Redesigning a nanobody against the cell shape-determining protein MreC

The nanobody covered a patch of MreC where hydrophobic side chains from several strands lie among loops offering polar side chains and exposed backbone, with the end of a helix at one edge. The target sequence came from a marine metagenome and may represent a single domain. Every structure and binding effect described here was predicted by computation, and none was measured.

Target sequence: MLKEQLIQFTLMNSELESYHQENVRLKEMLNFTINQPLHFITANVVNHNFGLPTNSITIDVGAKDSIVENLTVMDENGLLGKTIQVGDHAALTQLITDKNFRVSIRIGQDRALGLFIPTHGKYGLLEGVRKSMPLTEGEIAYTSGISEIYPPNIPVARVVSIKRDENNPFQHIVVELVGSLENLDYVFVIL

Starting nanobody: QVQLQESGGGLVQPGGSLRLSCAASGRTVFAFAMGWFRQAPGKGREFVASIDPSGTDTDYTDSVKGRFTISRDNAKNTMYLQMNNLKPEDTATYYCARGFIAQPMTSAEDYLHWGQGTQVTVSS

Predicted structure:
Amino acid sequence: MLKEQLIQFTLMNSELESYHQENVRLKEMLNFTINQPLHFITANVVNHNFGLPTNSITIDVGAKDSIVENLTVMDENGLLGKTIQVGDHAALTQLITDKNFRVSIRIGQDRALGLFIPTHGKYGLLEGVRKSMPLTEGEIAYTSGISEIYPPNIPVARVVSIKRDENNPFQHIVVELVGSLENLDYVFVIL
Amino acid sequence: QVQLQESGGGLVQPGGSLRLSCAASGRTVFAFAMGWFRQAPGKGREFVASIDPSGTDTDYTDSVKGRFTISRDNAKNTMYLQMNNLKPEDTATYYCARGFIAQPMTSAEDYLHWGQGTQVTVSS
């Protein structure tokens, strides 16, 4: 009886150590993949495109600088938008404040998935975050990396208020954009 | 605008310890990865350690593993490097840096803002 229990503990400990070593190996492989360097180019903002239906800016890099459509555009504080039209030396960039802009995000310790939707000015909403996910004011939403457009881990917005309603399975989350929209002089384009 | 200031460098005997601090200012610095790099005379900048915004995802260059510990206090906008069991080959100027994204990276090209550096000298 006691000999059988000791044998079982020994086998379990060996299995646990084997699983731990495989877990470490898998984490090392995953970390190598996600640690690939990002390539940035700097661009000047040369126009804010008033009068167009899309809230956008023009940047002074284009196809001759390896720019294509659907590249991430950010500043030193976070996500600003994506390229949507590319000329030889200039590109049109859809801003994160454009009413049709959407980006998938992750937030909180549990990396809960949600969707950023702009509302007005520097504000927006995170939709689709379940009430069961713990969140606090001041937390940062990051790009999720689910789409092919946005790499993961780019700051998007900061939580400014959270409301939970008994009749809604999702939290009502108001956020403030982290990118600097009022002084768009320089941006970074991720290749 | 982000500004980074290192402190805590100095002269120490082999086997000694130092704690470096990096005070950061600027909007949303706490949302980004941060790192420590070092540069010995006549050499390029070498990655030392990096840390994600939560403080739980860290990376170290092999020569410092088990001796150095990176940490951060986001309420104070300050990053730290605890350096134990220092060796003469750790002698360098140490720079703090803030990344483009939240993922801790090991290449200097992935860091946007840099401090001025603090000298660490390990000699008997």
């Amino acid at each position: 009886m006691l000999k059988e229990q000791l044998i079982q503990f020994t086998l379990m400990n060996s299995e646990l150590e084997s699983y731990h070593q495989e877990n470490v190996r898998l984490k090392e492989m995953l970390n190598f993949t996600i640690n690939q360097p990002l390539h940035f180019i700097t661009a000047n903002v040369v126009n804010h495109n008033f009068g167009l239906p899309t809230n956008s800016i023009t940047i002074d890099v284009g196809a001759k600088d390896s720019i294509v459509e659907n590249l991430t555009v950010m500043d030193e504080n976070g996500l600003l938008g994506k390229t949507i039209q590319v000329g030889d030396h200039a590109a049109l960039t859809q801003l994160i404040t454009d009413k049709n802009f959407r980006v998938s995000i992750r937030i909180g310790q549990d990396r809960a998935l949600g969707l950023f939707i702009p509302t007005h000015g520097k504000y927006g909403l995170l939709e689709g975050v379940r009430k069961s996910m713990p969140l606090t004011e001041g937390e940062i939403a990051y790009t999720s990396g689910i789409s092919e457009i946005y790499p993961p881990n780019i700051p998007v917005a900061r939580v400014v208020s959270i409301k939970r309603d008994e009749n809604n399975p999702f939290q009502h989350i108001v956020v403030e954009l982290v990118g600097s929209l009022e002084n768009l002089d320089y941006v970074f384009v991720i290749l | 605008q982000v500004q980074l200031q290192e402190s805590g460098g100095g002269l120490v005997q082999p086997g000694g310890s130092l704690r470096l601090s990096c005070a950061a200012s600027g909007r949303t610095v706490f949302a980004f990865a941060m790192g420590w790099f070092r540069q010995a005379p006549g050499k390029g900048r070498e990655f030392v350690a990096s840390i994600d915004p939560s403080g739980t995802d860290t990376d170290y260059t092999d020569s410092v593993k088990g001796r150095f510990t990176i940490s951060r206090d986001n309420a104070k906008n300050t990053m730290y490097l605890q350096m134990n069991n220092l060796k003469p080959e750790d002698t360098a100027t140490y720079y703090c840096a803030r990344g483009f994204i939240a993922q801790p990276m090991t290449s200097a090209e992935d860091y946007l803002h840099w401090g001025q550096g603090t000298q660490v000298t390990v000699s008997s």

Both chains are numbered sequentially, without an antibody numbering scheme. A script chose the replacements, and each trial was built on and compared with the reference, the best design up to that point. Replaced residues always belong to the binder.

Trial 1. F30→W + I101→V altered two hydrophobic contacts. In CDR1, F30 had rested on target I140, while I101 in CDR3 had lain against target L38, N153 and I154. With both in place, the binder was predicted to bind far worse. No reliable pose emerged, so neither the larger ring nor the shorter aliphatic side chain could be singled out.

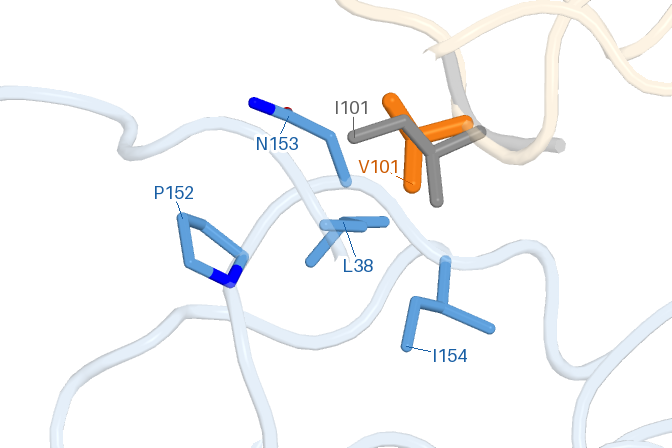
I101→V near target L38, N153 and I154, with the old side chain gray, the new one orange and target residues blue. Only one of the repeated predictions is pictured each time, with dashes for its possible hydrogen bonds; some don't hold up in repeat predictions, and the text doesn't count them.

Trial 2. P53→Y + A102→F introduced two aromatic rings. P53 in CDR2 had only grazed target Y142, whereas A102 in CDR3 had packed on it and made a backbone-to-backbone hydrogen bond with target N153. The variant was expected to bind much less tightly than the reference. Its placement was uncertain, though crowding around Y142 is a possible explanation.

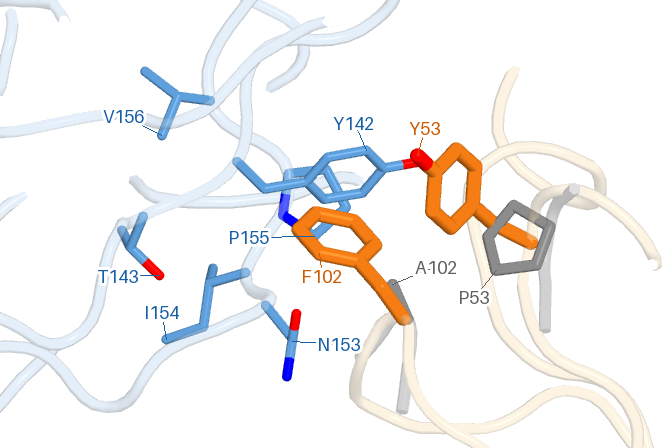
A102→F and P53→Y laid onto the earlier pose, near target Y142, N153 and P155.

Trial 3. A102→S + L112→Y added two hydroxyl groups to CDR3. A102 had sat against target Y142 and N153, and L112 against target E76 and F188. The predicted result was a setback. Both positions kept their contacts, S102 and binder Q103 gained hydrogen bonds to target N153, and binder E109 met target P37. These contacts do not explain the loss, although new hydrogen bonds need not repay the cost of taking polar groups out of water.

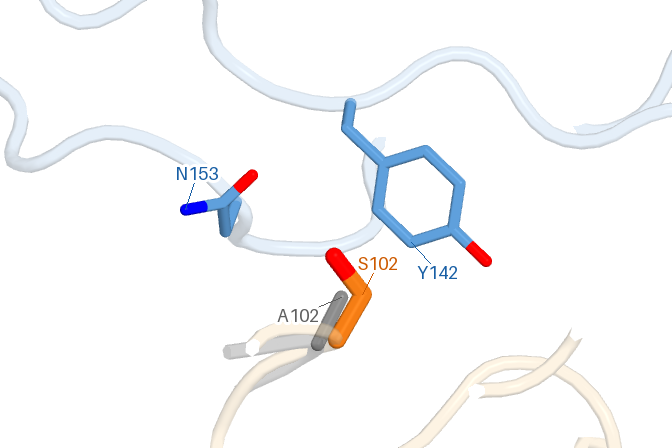
A102→S beside target Y142 and N153.

Trial 4. P104→D replaced a CDR3 proline that had just brushed target N35. With the aspartate, modelled binding was far worse, and the complex could not be placed with confidence. Since the proline made so little contact, it may have served to hold the loop's shape, or the new negative charge may have been unwelcome.

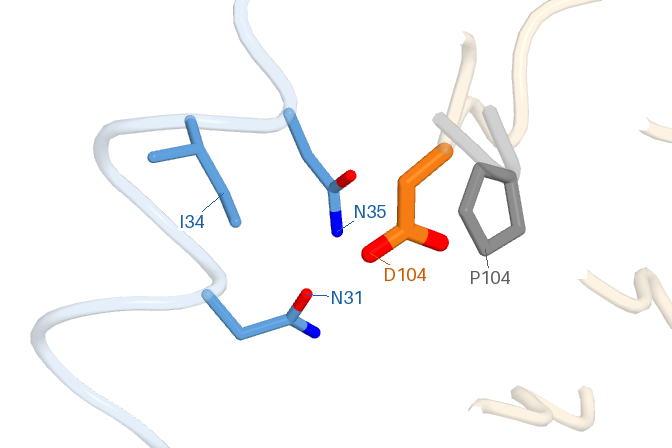
P104→D laid onto the earlier pose, near target N31, I34 and N35.

Trial 5. T28→L + R98→V exchanged polar side chains for hydrophobic ones. T28 in CDR1 had touched target V178, and R98 in CDR3 had hydrogen-bonded to the backbone of target E76. This variant was predicted to bind much more weakly than the reference and had no dependable pose. Valine cannot make the arginine's side-chain bond, but the leucine could also have contributed.

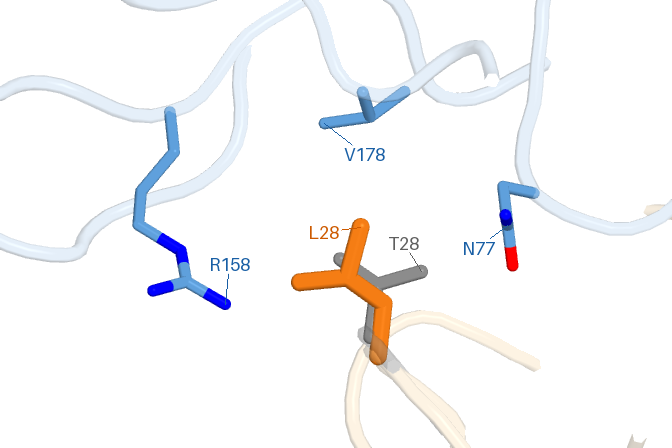
T28→L near target N77, R158 and V178.

Trial 6. Q103→R changed a CDR3 residue that had packed on target I34 and hydrogen-bonded to target N35, on the helix. The computed effect was about neutral, and the reference stayed. Arginine kept the packing and lost the hydrogen bond, suggesting that this bond was dispensable and that the site could accommodate another long polar side chain.

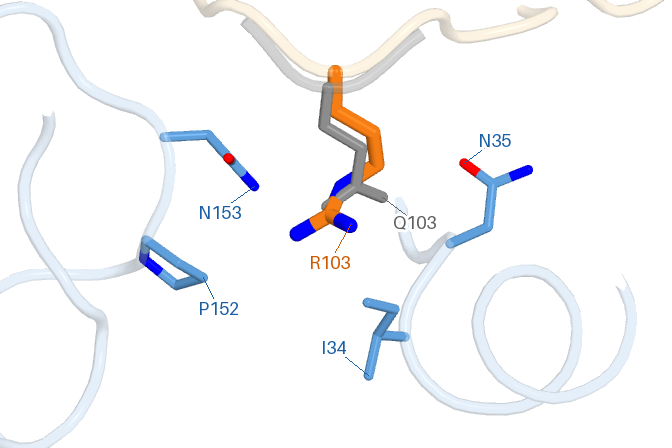
Q103→R near target I34, N35 and N153.

Trial 7. R27→T + F32→L shortened two CDR1 side chains. R27 had packed on target V178 and hydrogen-bonded to its backbone, and F32 had lain against target N77 and P155. With this pair, the binder was expected to bind far worse. No convincing pose was found. Losing either the arginine's reach or the flat ring against the target's proline might have been responsible.

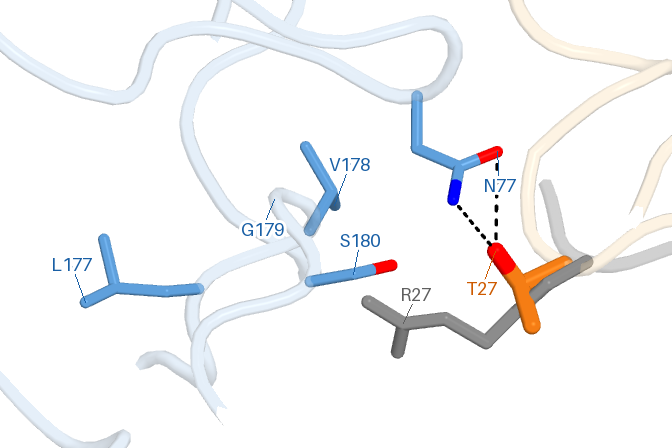
R27→T near target N77, L177 and V178.

Trial 8. F100→S + A102→T put small polar residues into CDR3. F100 had covered target F40 and F188, and A102 had adjoined target Y142 and N153. The variant's predicted binding fell far below that of the reference, with no trustworthy pose. Serine would probably leave the target's aromatic rings uncovered, while a branched threonine might disturb the backbone pairing with N153. The trial could not separate these effects.

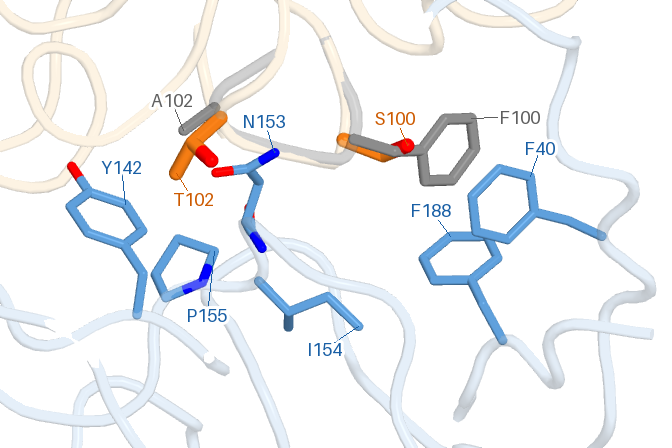
F100→S and A102→T laid onto the earlier pose, near target F40, Y142, N153 and F188.

Trial 9. I101→V, now alone, removed a methylene group from the side chain lying against target L38, N153 and I154. The prediction was a setback. Valine kept L38 and N153 but no longer reached I154, and a new contact between binder F100 and target M74 did not compensate. Isoleucine's extra length therefore seemed useful. The loss was milder than in trial 1, suggesting that F30→W had added to the damage there.

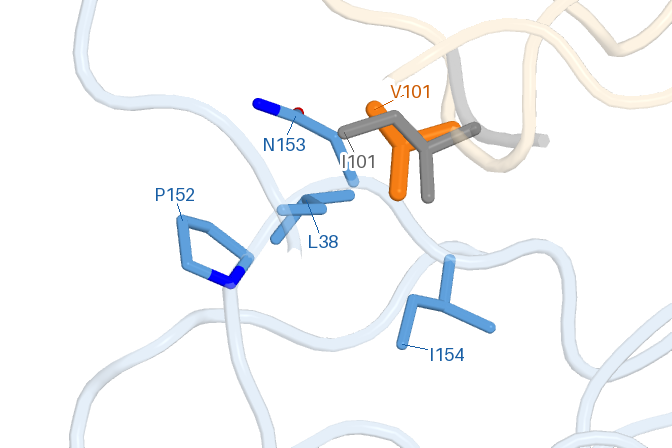
I101→V among target L38, P152, N153 and I154.

Trial 10. F100→M replaced the ring that had covered target F40 and F188. With methionine, the binder was predicted to bind better, and it became the reference. The pose shifted, M100 reached target M74 while keeping both phenylalanines, and binder Q103 gained a hydrogen bond to target N153. A flexible hydrophobic chain probably followed this surface more closely than the rigid ring had.

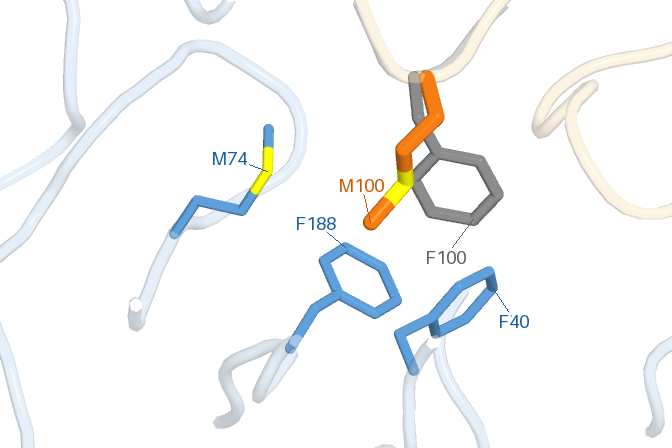
F100→M near target F40, M74 and F188, with the old binder laid onto the new pose.

Trial 11. F30→S + M100→L altered the contact of F30 with target I140 and that of M100 with target F40, M74 and F188. The variant was modelled as binding much less tightly than the reference. In a shifted pose, L100 kept the methionine's partners, whereas S30 lost I140 and merely skimmed target Y142. Binder F32 gained packing on target E76, and binder Q103 a hydrogen bond to target N35. Uncovering I140 seemed the likelier cause, though leucine was never tested alone.

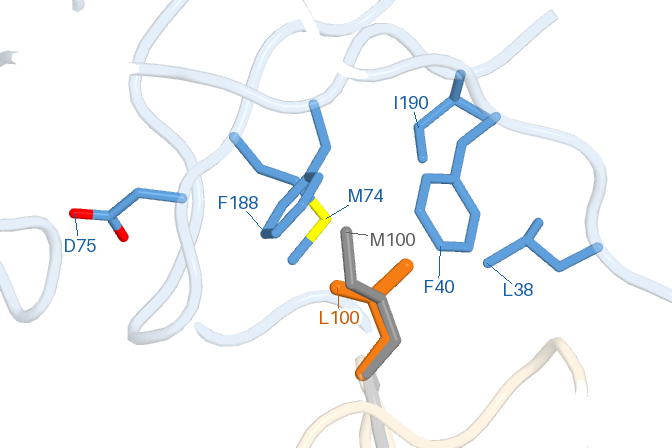
M100→L near target F40, M74 and F188, with the old binder laid onto the new pose.

Trial 12. T28→V + F32→L changed CDR1 where T28 now hydrogen-bonded to target N77 and F32 packed on target N77 and P155. The computed outcome was a large setback, without a reliable pose. Valine resembles threonine in shape but lacks its hydroxyl. F32→L had also featured in trial 7, which raised suspicion about losing the ring without isolating its effect.

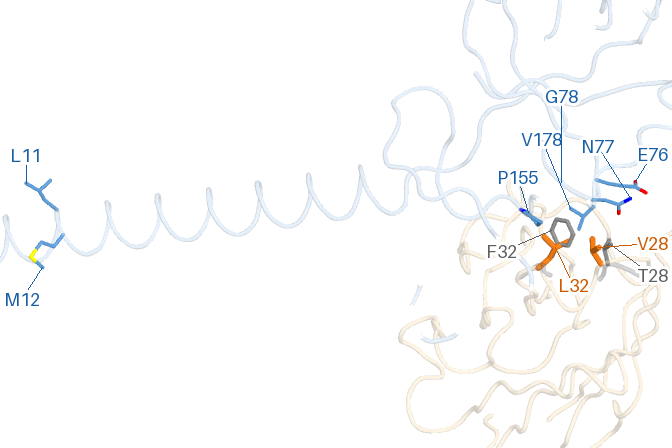
F32→L and T28→V near target N77, P155 and V178.

Trial 13. A31→M + A108→P combined replacements in CDR1 and CDR3. A31 had touched target I140 and P155, with its backbone hydrogen-bonded to target Y142, while A108 had made no lasting contact. With both in place, predicted binding improved, and the pair was carried forward. The pose shifted, M31 kept the alanine's interactions and extended to target V178, and binder T28 packed on target N77. P108 stayed clear of the target. Fuller hydrophobic coverage, a stiffer CDR3 or both could account for the gain.

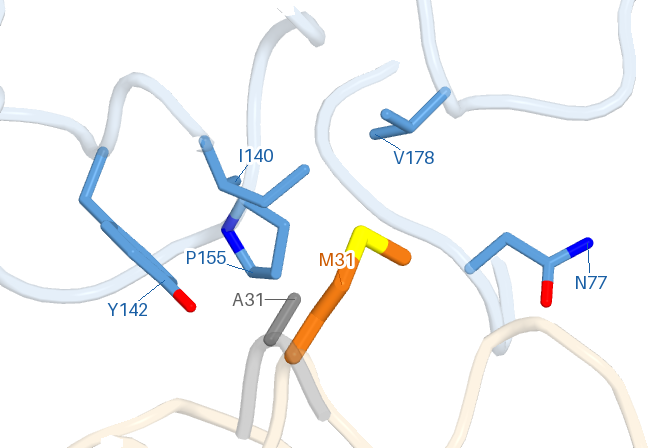
A31→M among target I140, Y142, P155 and V178.

Trial 14. R98→N + M100→Y changed neighbouring CDR3 contacts. R98 had bonded to the backbone of target E76, and M100 by now lay against target L38, F40, M74 and F188. This variant was expected to bind far less tightly than the reference, and its pose was unresolved. Asparagine may have been too short to reach E76, or tyrosine's hydroxyl poorly suited to the hydrophobic patch.

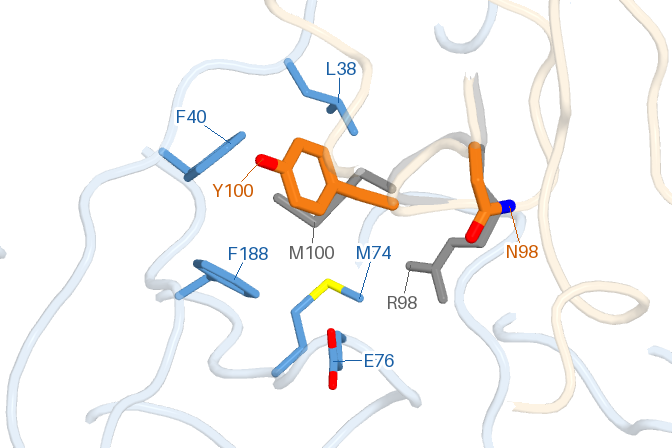
M100→Y and R98→N near target F40, M74, E76 and F188.

Trial 15. S107→N enlarged a small polar CDR3 residue that had rested against target P37. The change was predicted to be roughly neutral and was not kept. Asparagine made the same contact, so its amide apparently found nothing further to engage.

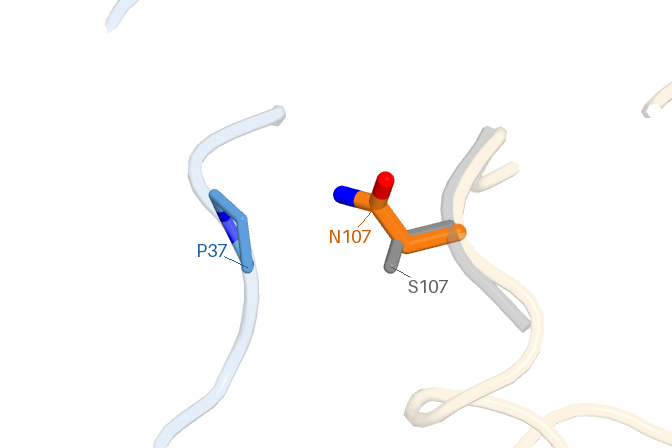
S107→N beside target P37.

Trial 16. T28→R + F32→W added bulk to CDR1. T28 had packed on and hydrogen-bonded to target N77, and F32 had lain against target N77 and P155. With these larger residues, the binder was computed to bind far worse and had no credible pose. Space around N77 may have been limited, but either replacement could have caused the loss.

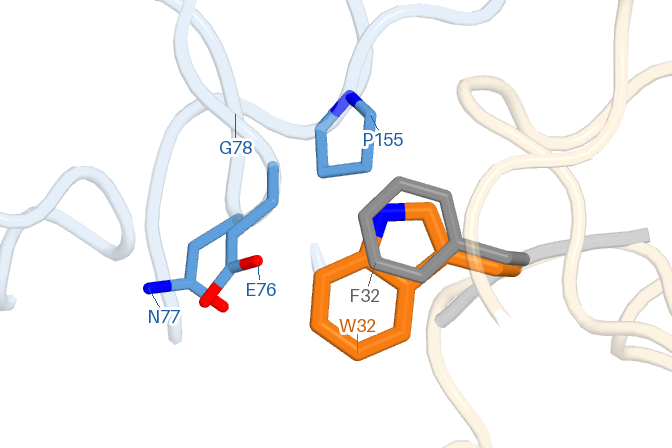
F32→W near target E76, N77 and P155.

Trial 17. I101→F placed a ring where isoleucine now touched target L38, M74, N153 and I154. The variant was predicted to bind less tightly than the reference. F101 kept I154 and reached target I190 but lost the other partners, and binder M100 lost target L38. Since valine had also fared worse, this site appeared to select for shape as well as hydrophobicity.

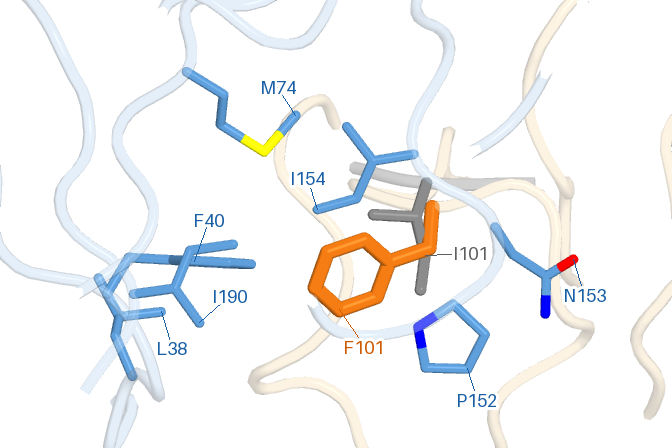
I101→F among target L38, M74, N153, I154 and I190.

Trial 18. S54→F + D110→N added a ring to CDR2 and removed a charge from CDR3. S54 had made no persistent contact, while D110 had packed on target P37 and hydrogen-bonded to the backbone of target L38. The predicted result was an improvement, and both were kept. F54 packed on target Y142, and N110 retained the hydrogen bond while packing on L38 instead of P37. Binder T28 lost its packing on target N77, as did binder M100 on L38. The aromatic contact may have helped, as may a neutral amide that is cheaper to bury than a carboxylate.

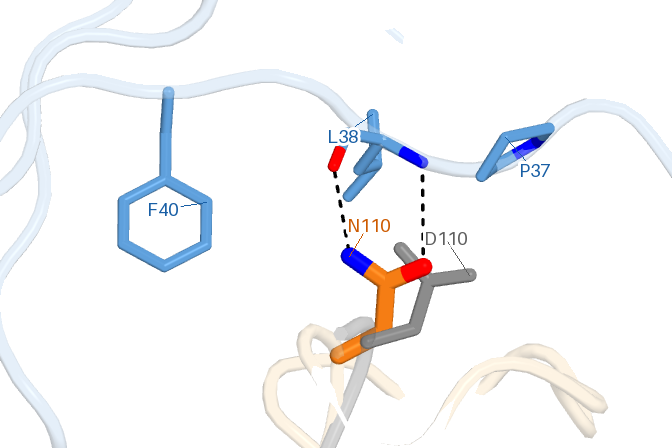
D110→N near target P37, L38 and F40.

The best design was that of trial 18, carrying A31→M + S54→F + F100→M + A108→P + D110→N. It was predicted to bind far better than the starting nanobody, with a confidently modelled interface.

Final nanobody: QVQLQESGGGLVQPGGSLRLSCAASGRTVFMFAMGWFRQAPGKGREFVASIDPFGTDTDYTDSVKGRFTISRDNAKNTMYLQMNNLKPEDTATYYCARGMIAQPMTSPENYLHWGQGTQVTVSS

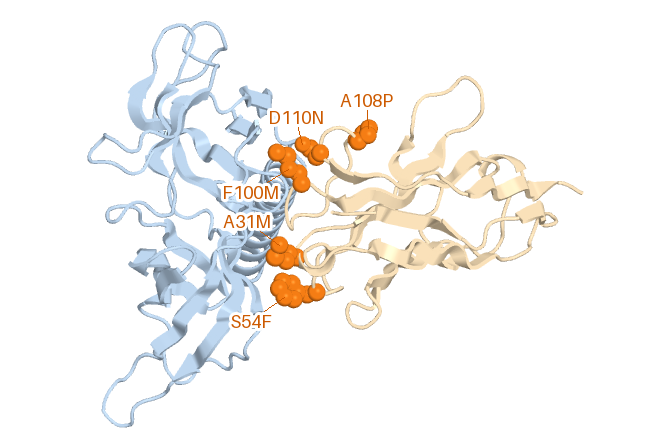
The final complex, with the target pale blue, the binder pale orange and side chains that differ from the start shown as orange spheres.

For this surface of MreC, the predictions favor well-fitted hydrophobic side chains in two regions. In CDR3, the clearest evidence supports methionine at binder position 100, over target F40, M74 and F188, and isoleucine at 101, against target L38, M74, N153 and I154. In the other region, the best design used binder F30 and M31 to cover target I140, M31 and F32 to cover target P155, and F54 to cover target Y142. Support for M31 and F54, as for P108 and N110, came only from paired replacements.

Around these regions, the predictions favor keeping the hydrogen bonds to the target's backbone, from binder R98 to E76, from the backbone of a small A102 to N153, and from N110 to L38. Binder L112 and H113 completed the interface around target E76, while positions 103 and 107 tolerated the polar alternatives tried. The clearest things to avoid are valine or phenylalanine at 101 and aspartate in place of P104. Replacements at binder positions 28, 30, 32, 98 and 102 also warrant caution, since every variant carrying one was predicted to bind worse, though always alongside a second change.